# Nanobody mutations at the surface of an Empedobacter lipocalin-like protein

The target was a lipocalin-like domain-containing protein from Empedobacter, possibly a single domain of it. The site spanned β-strands and adjoining loops bearing aromatic, aliphatic, polar and charged side chains.

Target sequence: MVLGSFVVTNAQTESETLNWLQENKPTLDHVNCQAYNLYGDYFEITDDYVKLYNDEKQYCKIYWKDVTKVTTEDNFFYLISNKKVDDKNVQLKMLITNTPARESFVNALRHMVDLKTTIAKSKLF

Starting nanobody: QVQLQESGGGLVQAGGSLRLSCAASGSSVRDNAVTWYRQAPGKQREWVATMLGHGITDYASSVEGRFTLSRDNAKNTVYLQMNSLKPEDTAVYYCNLKKDGKRYWGQGTQVTVSS

Modelled complex:
Amino acid sequence: MVLGSFVVTNAQTESETLNWLQENKPTLDHVNCQAYNLYGDYFEITDDYVKLYNDEKQYCKIYWKDVTKVTTEDNFFYLISNKKVDDKNVQLKMLITNTPARESFVNALRHMVDLKTTIAKSKLF
Amino acid sequence: QVQLQESGGGLVQAGGSLRLSCAASGSSVRDNAVTWYRQAPGKQREWVATMLGHGITDYASSVEGRFTLSRDNAKNTVYLQMNSLKPEDTAVYYCNLKKDGKRYWGQGTQVTVSS
Repeated sequence: MVLGSFVVTNAQTESETLNWLQENKPTLDHVNCQAYNLYGDYFEITDDYVKLYNDEKQYCKIYWKDVTKVTTEDNFFYLISNKKVDDKNVQLKMLITNTPARESFVNALRHMVDLKTTIAKSKLF
Repeated sequence: QVQLQESGGGLVQAGGSLRLSCAASGSSVRDNAVTWYRQAPGKQREWVATMLGHGITDYASSVEGRFTLSRDNAKNTVYLQMNSLKPEDTAVYYCNLKKDGKRYWGQGTQVTVSS
């Protein structure tokens, strides 16, 4: 299946969502990490975390389990964690100028967070 | 062949303003992302602001609202207007240009903000 857009369904697995995010990383025009003032050259997405890093060995890592929300503002969108540095949430600020691509990327991020949150809730019981 | 030269640094009182320039040669600021970084003594280099090739700008949260990027494509120069300067803005400011996955750095310009 050619994944140029992401539509959330109950059938999409964590693995399928991760693969879609990996294939669609090139649509990102810009990614930075707000709490660390880090502009990233490389963006790594795994089943455990996302990691923004550069050639200076600086990095910002956000574990999916720590993500509290995905929000949008104009062409930007944010992956926000509950971790803080200097009273600021560690979060990624991302830019995709193409609106359908941005909406799909946001949907995929939200689905990944939902999957990780659902797993965490089931373990409480 | 890509070369960058920062200028416009200096000593300024808190609340003051400075404009830094990043003059590029060997590549175009219109077509390539230009990013400002800063480094204070004993600290890691931190991102300040980026102008993307299509003109969209973004800023670190610590400077947003106070610093503004602009560019002059004819002079192949990106400017960083720094207003409401604070002592914590004291650092060497570097610009770089990203071309074909590689970053080219200038030698930096010192900004010192006294209280």

None of these binders was made or assayed; all structures and outcomes were computed. Numbering runs sequentially along each chain, without an antibody scheme. Mutations refer to the binder, and the partners its residues touched belong to the target.

## 1. L52Y

Binder Leu52, in CDR2, rested against target His30. L52Y was a predicted loss for binding, so the starting design remained the current lead. Tyr52 hydrogen-bonded to His30 and reached Leu95, but binder Asp58 lost its hold on His30, suggesting competition for that residue.

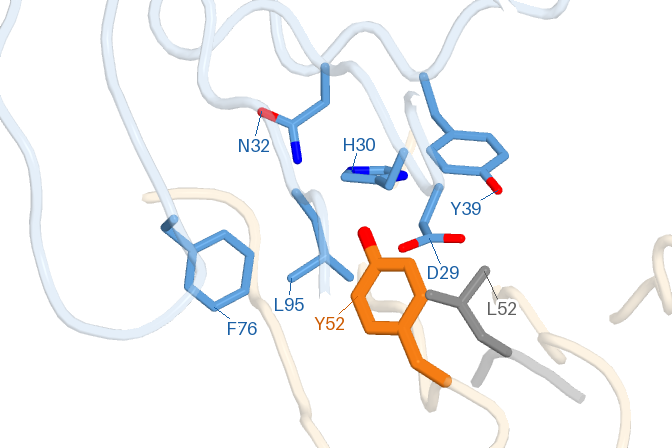
L52Y near target His30 and Leu95, with the old side chain gray, the new one orange and target residues blue. These views use one predicted model apiece and draw its polar contacts as dashes; only those that persist from model to model count as bonds in the text.

## 2. T57A+D58N+Y59G+R103F

In CDR2, Thr57 and Tyr59 grazed target Phe76 and Gln34, while Asp58 hydrogen-bonded to His30 and Asn32, touched Phe76 and paired with Lys93. CDR3 Arg103 engaged Tyr39 and Asp41. The computed verdict was strongly destabilizing for binding. No reliable pose emerged, perhaps because two salt bridges were removed together.

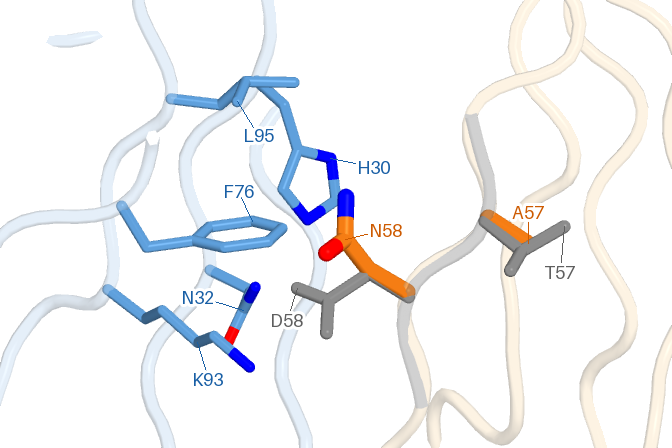
D58N and T57A, overlaid on the earlier pose near target His30, Asn32 and Lys93.

## 3. T35S+L52R+D58I+K98Q

CDR1 Thr35 skimmed target Tyr39, Leu52 and Asp58 shared His30, and CDR3 Lys98 paired with Asp41. The variant was modelled as a severely compromised binder. Its placement was uncertain, and no single mutation could be blamed.

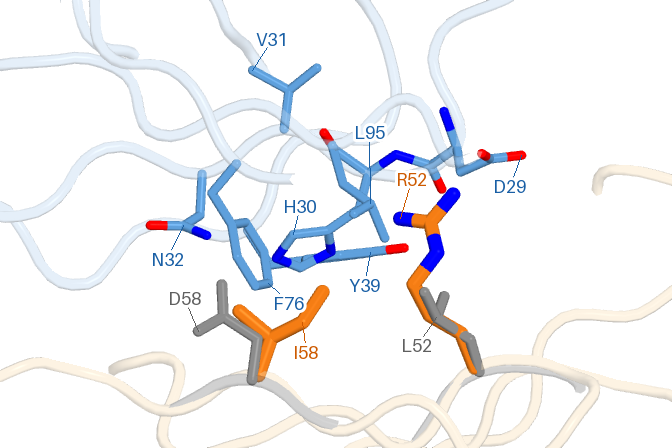
D58I and L52R, overlaid on the earlier pose near target His30 and Phe76.

## 4. T35I

Binder Thr35 had only marginal contact with target Tyr39. T35I was a predicted gain for binding and became the current lead. Ile35 settled against the tyrosine, probably because a larger, nonpolar side chain covered the ring better.

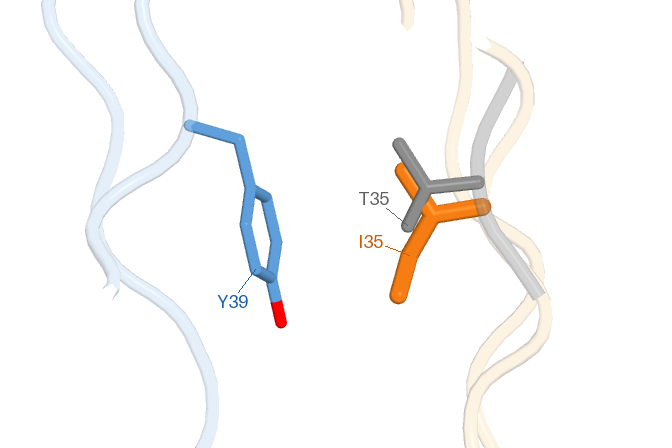
T35I beside target Tyr39.

## 5. L52I+G53K+H54Q+R103K

In CDR2, Leu52 touched target His30, Gly53 had no stable partner and His54 grazed Thr97. Arg103 engaged Tyr39 and Asp41. The predicted effect was stabilizing for binding, and all four mutations were carried forward.

Ile52 lay against Asp29 and Leu95, Gln54 hydrogen-bonded to Thr97, and Lys103 preserved the Asp41 salt bridge. Lys53 found no lasting partner. The flexible amide and the shifted packing plausibly helped, but their contributions were not separated.

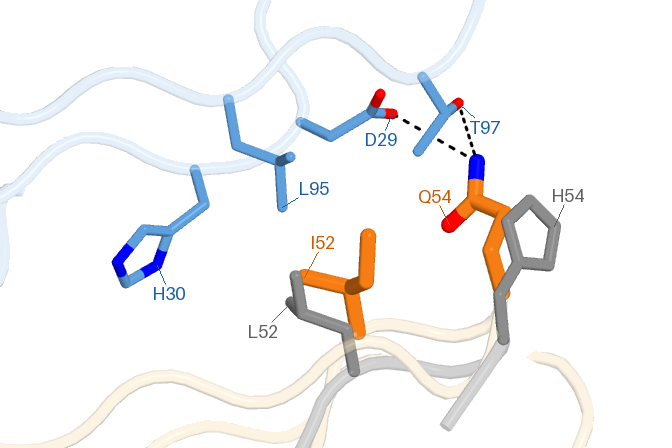
L52I and H54Q near target Asp29, Leu95 and Thr97.

## 6. T57I

Binder Thr57 scarcely reached target Phe76. The variant was modelled as equivalent to the current lead and was not retained. Ile57 remained just as peripheral, which probably left its added nonpolar surface little to cover.

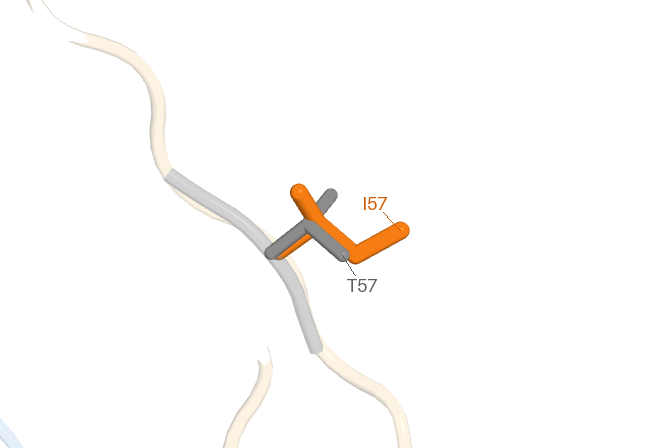
T57I, with no target residue close enough to be drawn.

## 7. V29T+Q54F+K98L+K99H

Binder Gln54 hydrogen-bonded to target Thr97 and Lys98 brushed Asp41, while Val29 (CDR1) and Lys99 (CDR3) had no consistent partners. The set was a predicted loss for binding. None of the replacements held a steady contact, making the missing Thr97 bond a likely contributor.

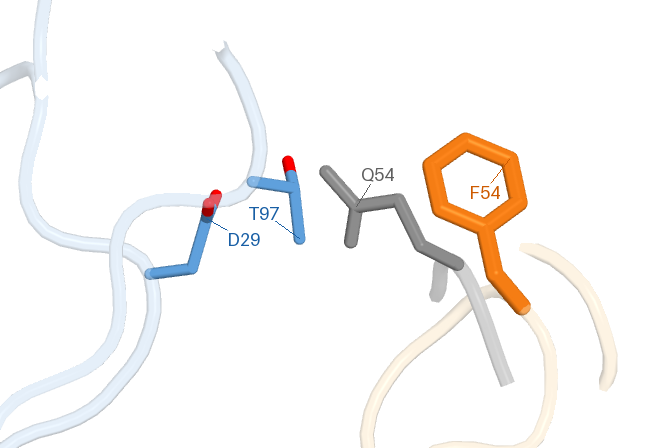
Q54F near target Asp29 and Thr97.

## 8. D58I

Binder Asp58 formed hydrogen bonds to target His30 and Asn32 and a salt bridge to Lys93, and also touched Phe76. The computed verdict was stabilizing for binding, and D58I joined the current lead.

Ile58 gave up those polar bonds but stayed against His30, Phe76 and Lys93. Two rings and a lysine's hydrocarbon stem can form a fairly nonpolar surface, where the aspartate's bonds may not have repaid the cost of shedding water. The poor result of step 3 had concealed this mutation's potential.

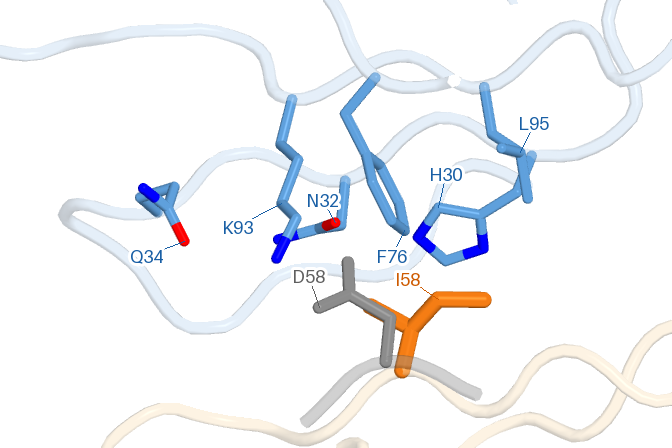
D58I among target His30, Phe76 and Lys93.

## 9. T50D+I52N+I56V+I58L

Along CDR2, Thr50 touched target Tyr39, Ile52 met Asp29 and Leu95, Ile56 covered Phe76 and Leu95, and Ile58 met His30, Phe76 and Lys93. The variant was modelled as a much poorer binder. Val56 and Leu58 kept their partners and Asp50 bonded to His30, but Asn52 made only faint contact and Gln54 lost its bonds to Asp29 and Thr97. Added polarity probably disrupted the loop's fit.

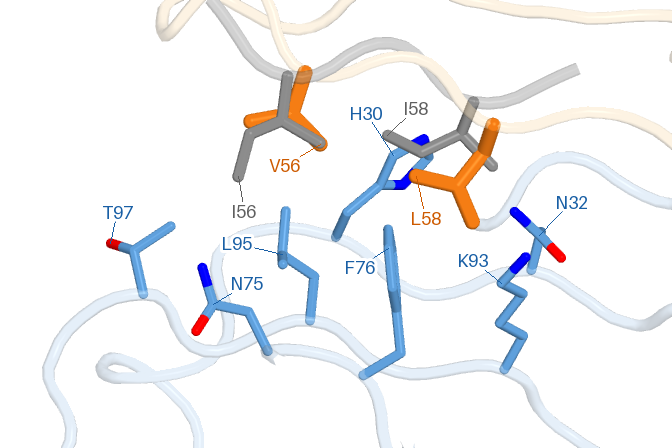
I58L and I56V near target His30, Phe76 and Leu95.

## 10. I35Y+T50Y+I56M+K103E

Binder Ile35 and Thr50 shared target Tyr39, Ile56 covered Phe76 and Leu95, and Lys103 paired with Asp41 and Asp55. The combination was a large predicted loss for binding. No dependable pose resulted; crowding by two new tyrosines and repulsion of the glutamate by the target's aspartates were both plausible causes.

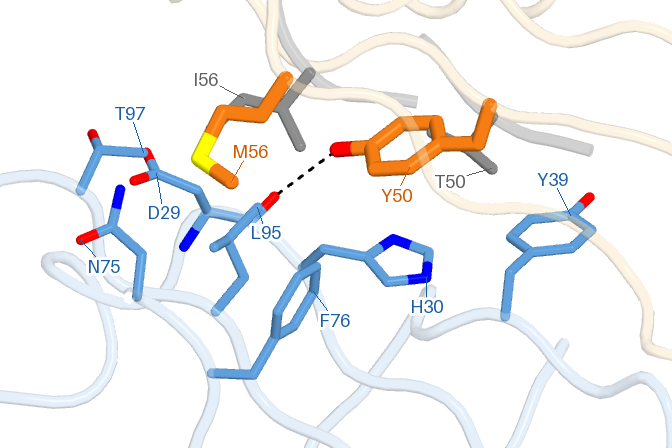
I56M and T50Y near target Tyr39, Phe76 and Leu95.

## 11. Q54F

Binder Gln54 hydrogen-bonded to target Asp29 and Thr97. On its own, Q54F was predicted to destabilize binding. Phe54 only brushed Thr97, and its ring could replace neither bond, supporting the interpretation of step 7.

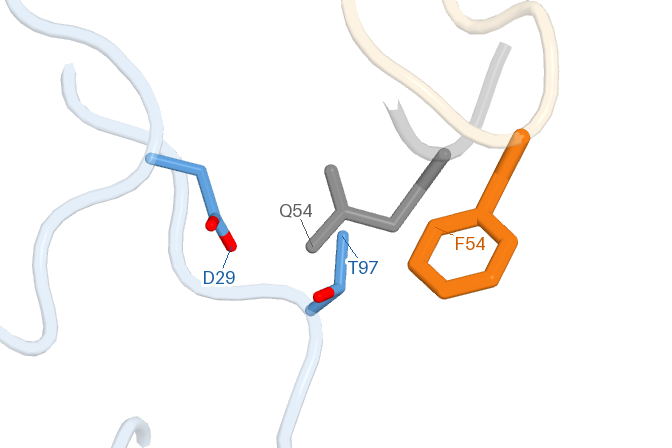
Q54F beside target Asp29 and Thr97.

## 12. I52P+I56M+I58M+K103R

The three CDR2 isoleucines covered target Asp29, His30, Phe76, Lys93 and Leu95, while Lys103 bridged Asp41 and Asp55. The variant was modelled as a badly compromised binder. It could not be placed with confidence, though proline may have distorted CDR2.

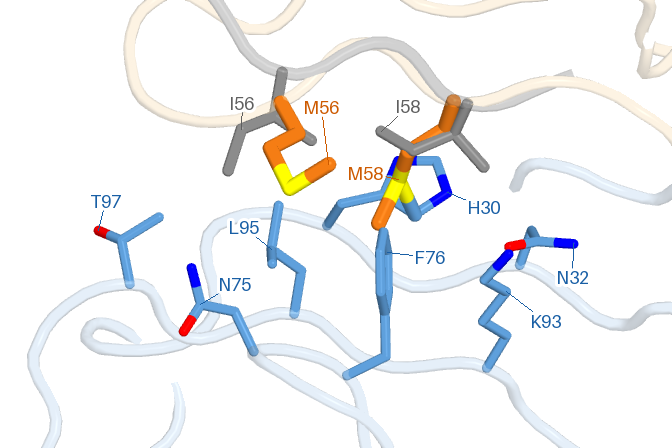
I58M and I56M near target Phe76, Lys93 and Leu95.

## 13. I35M

Binder Ile35 lay against target Tyr39. I35M made no appreciable difference to predicted binding, and Ile35 was kept. Met35 touched the same residue, suggesting that nonpolar contact mattered more here than exact shape.

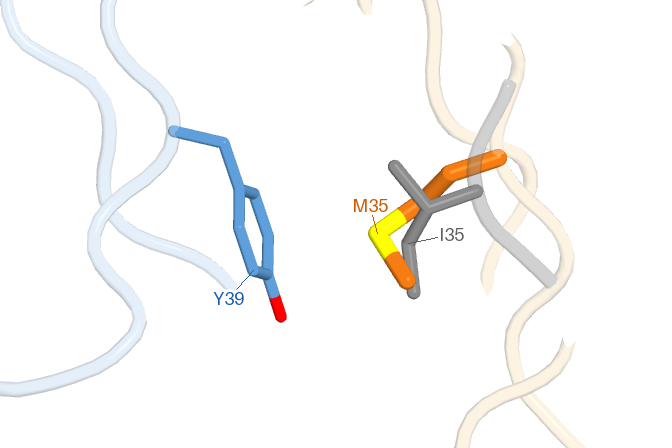
I35M beside target Tyr39.

## 14. I52M

Binder Ile52 contacted target Asp29 and Leu95. The computed verdict was destabilizing for binding. Met52 kept both partners, but Gln54 lost its two hydrogen bonds and Thr50 left Tyr39. The longer, unbranched chain may have supported its neighbours less well.

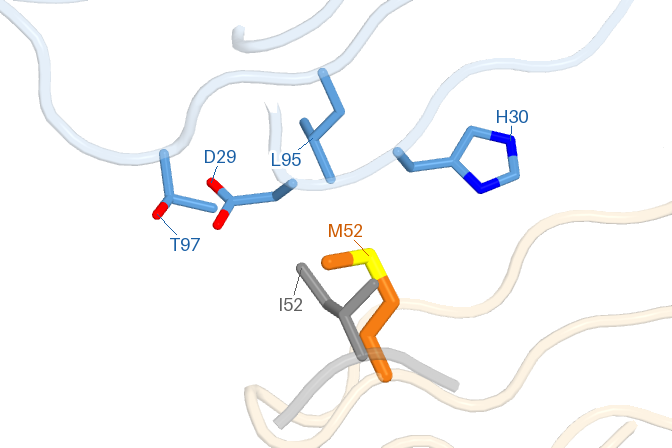
I52M near target Asp29 and Leu95.

## 15. Q54D+I56L+K98Y+K103Y

Binder Gln54 bonded to target Asp29 and Thr97, and Ile56 covered Phe76 and Leu95. Lys98 bonded to the Asp41 backbone, while Lys103 paired with Asp41 and Asp55. The variant was modelled as a far weaker binder, with no trustworthy pose. Removing two positive charges and adding a negative one probably suited these acidic partners poorly.

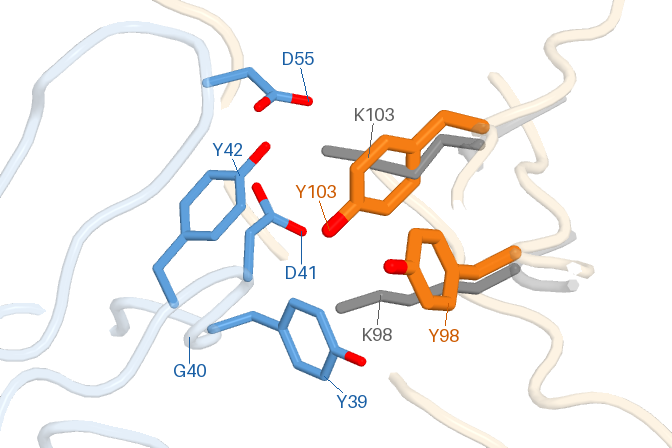
K103Y and K98Y, overlaid on the earlier pose near target Asp41 and Asp55.

## 16. I52Q

Binder Ile52 sat against target Asp29 and Leu95. I52Q was a predicted loss for binding. Gln52 gained a hydrogen bond to the Asp29 backbone but surrendered the packing on both residues, apparently an unfavorable exchange.

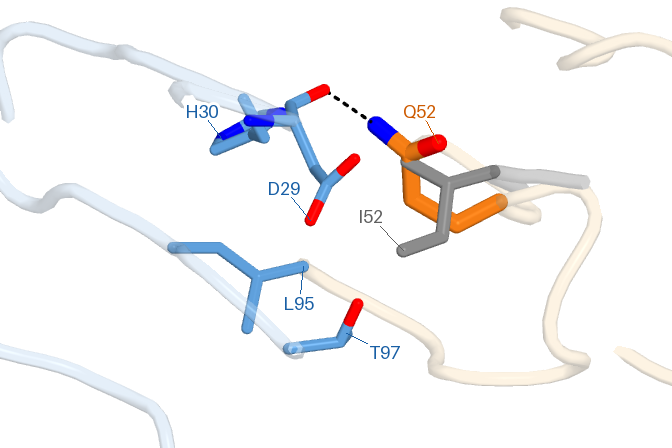
I52Q near target Asp29 and Leu95.

## 17. D31I+I52L+I58D+K103R

CDR1 Asp31 had no stable partner. Ile52 met target Asp29 and Leu95, Ile58 met His30, Phe76 and Lys93, and Lys103 bridged Asp41 and Asp55. The predicted effect was strongly destabilizing for binding. Asp58 recovered its polar bonds, but Leu52 lacked the Asp29 contact, Arg103 lacked the Asp55 bridge, and Ile31 stayed unengaged. Reverting three retained mutations probably undid earlier gains.

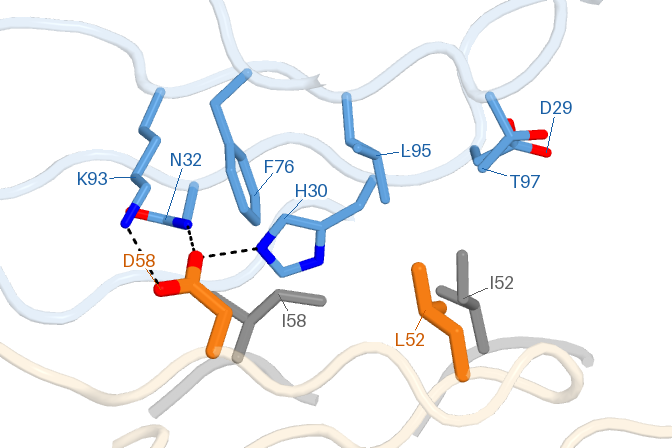
I58D and I52L near target Asp29, His30 and Lys93.

## 18. I35L+T50V+I52E+K103S

Binder Ile35 and Thr50 touched target Tyr39, Ile52 met Asp29 and Leu95, and Lys103 paired with Asp41 and Asp55. The variant was modelled as comparable to the current lead and was not adopted. Leu35 and Val50 stayed on Tyr39, while Ser103 disengaged. New hydrogen bonds from Glu52 to His30 and Tyr39, with added framework bonds, may have offset the lost salt bridges.

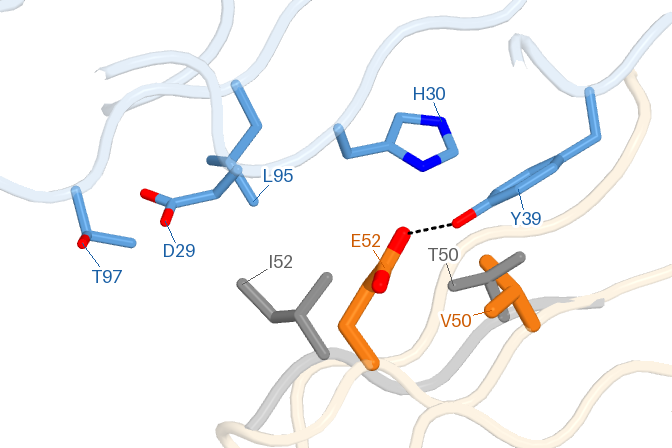
I52E and T50V near target His30 and Tyr39.

## 19. I52W+Q54Y+K98R+K103T

Binder Ile52 and Gln54 engaged target Asp29, Leu95 and Thr97; both lysines held Asp41, and Lys103 also reached Asp55. The set was a large predicted loss for binding. Trp52 spanned Asp29, Leu95 and Thr97, and Arg98 paired with Asp41, but Tyr54 and Thr103 had no steady partners. The added bulk apparently could not replace the lost polar bonds.

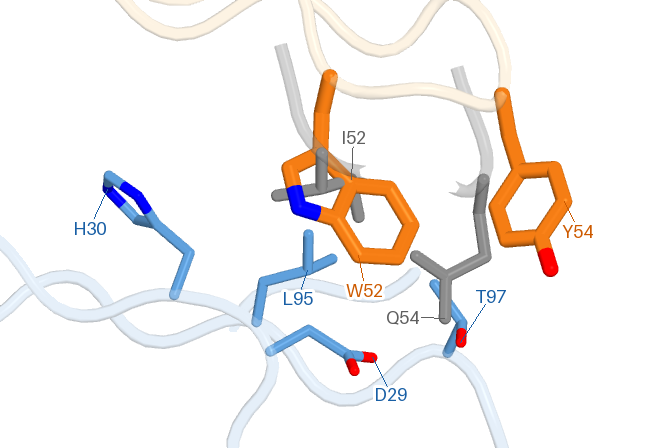
I52W and Q54Y near target Asp29, Leu95 and Thr97.

## Final design and target preferences

The best design arose in step 8 and carried T35I+L52I+G53K+H54Q+D58I+R103K. Its predicted binding was far better than the starting nanobody's, and its interface was modelled with confidence.

Final sequence: QVQLQESGGGLVQAGGSLRLSCAASGSSVRDNAVIWYRQAPGKQREWVATMIKQGITIYASSVEGRFTLSRDNAKNTVYLQMNSLKPEDTAVYYCNLKKDGKKYWGQGTQVTVSS

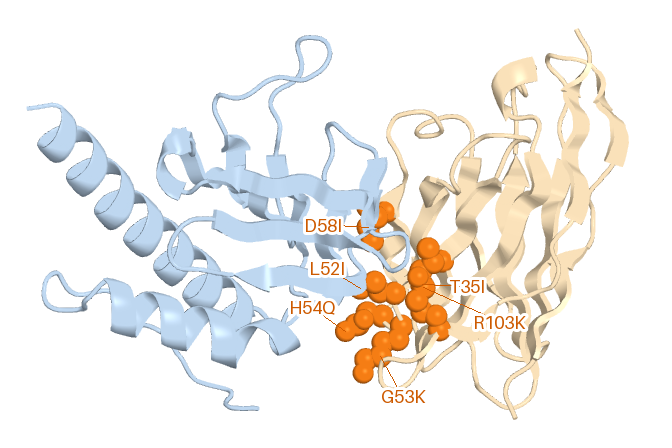
The final complex, with the target pale blue, the binder pale orange and side chains that differ from the start as orange spheres.

The predictions favored a nonpolar binder core: isoleucine or methionine at position 35 against target Tyr39, and isoleucine over aspartate at 58 against His30, Phe76 and Lys93. Binder Ile52, against Asp29 and Leu95, outperformed methionine and glutamine. Binder Thr50 and Ile56 completed this surface, although neither was varied alone.

Around that core, the models preferred hydrogen-bonding glutamine at 54, facing target Asp29 and Thr97. Binder Lys98 and Lys103 complemented target Asp41 and Asp55, although one combination tolerated serine at 103. The unmutated framework also contributed contacts, notably Trp47 against target His30, Asn32, Asn37 and Tyr39.

The predictions argued against phenylalanine at binder position 54 and tyrosine at 52. Less certainly, because the mutations came in groups, they also disfavored proline at 52, bulky rings at 35 and 50, and negative charge at 54 or 103 facing the target's aspartates.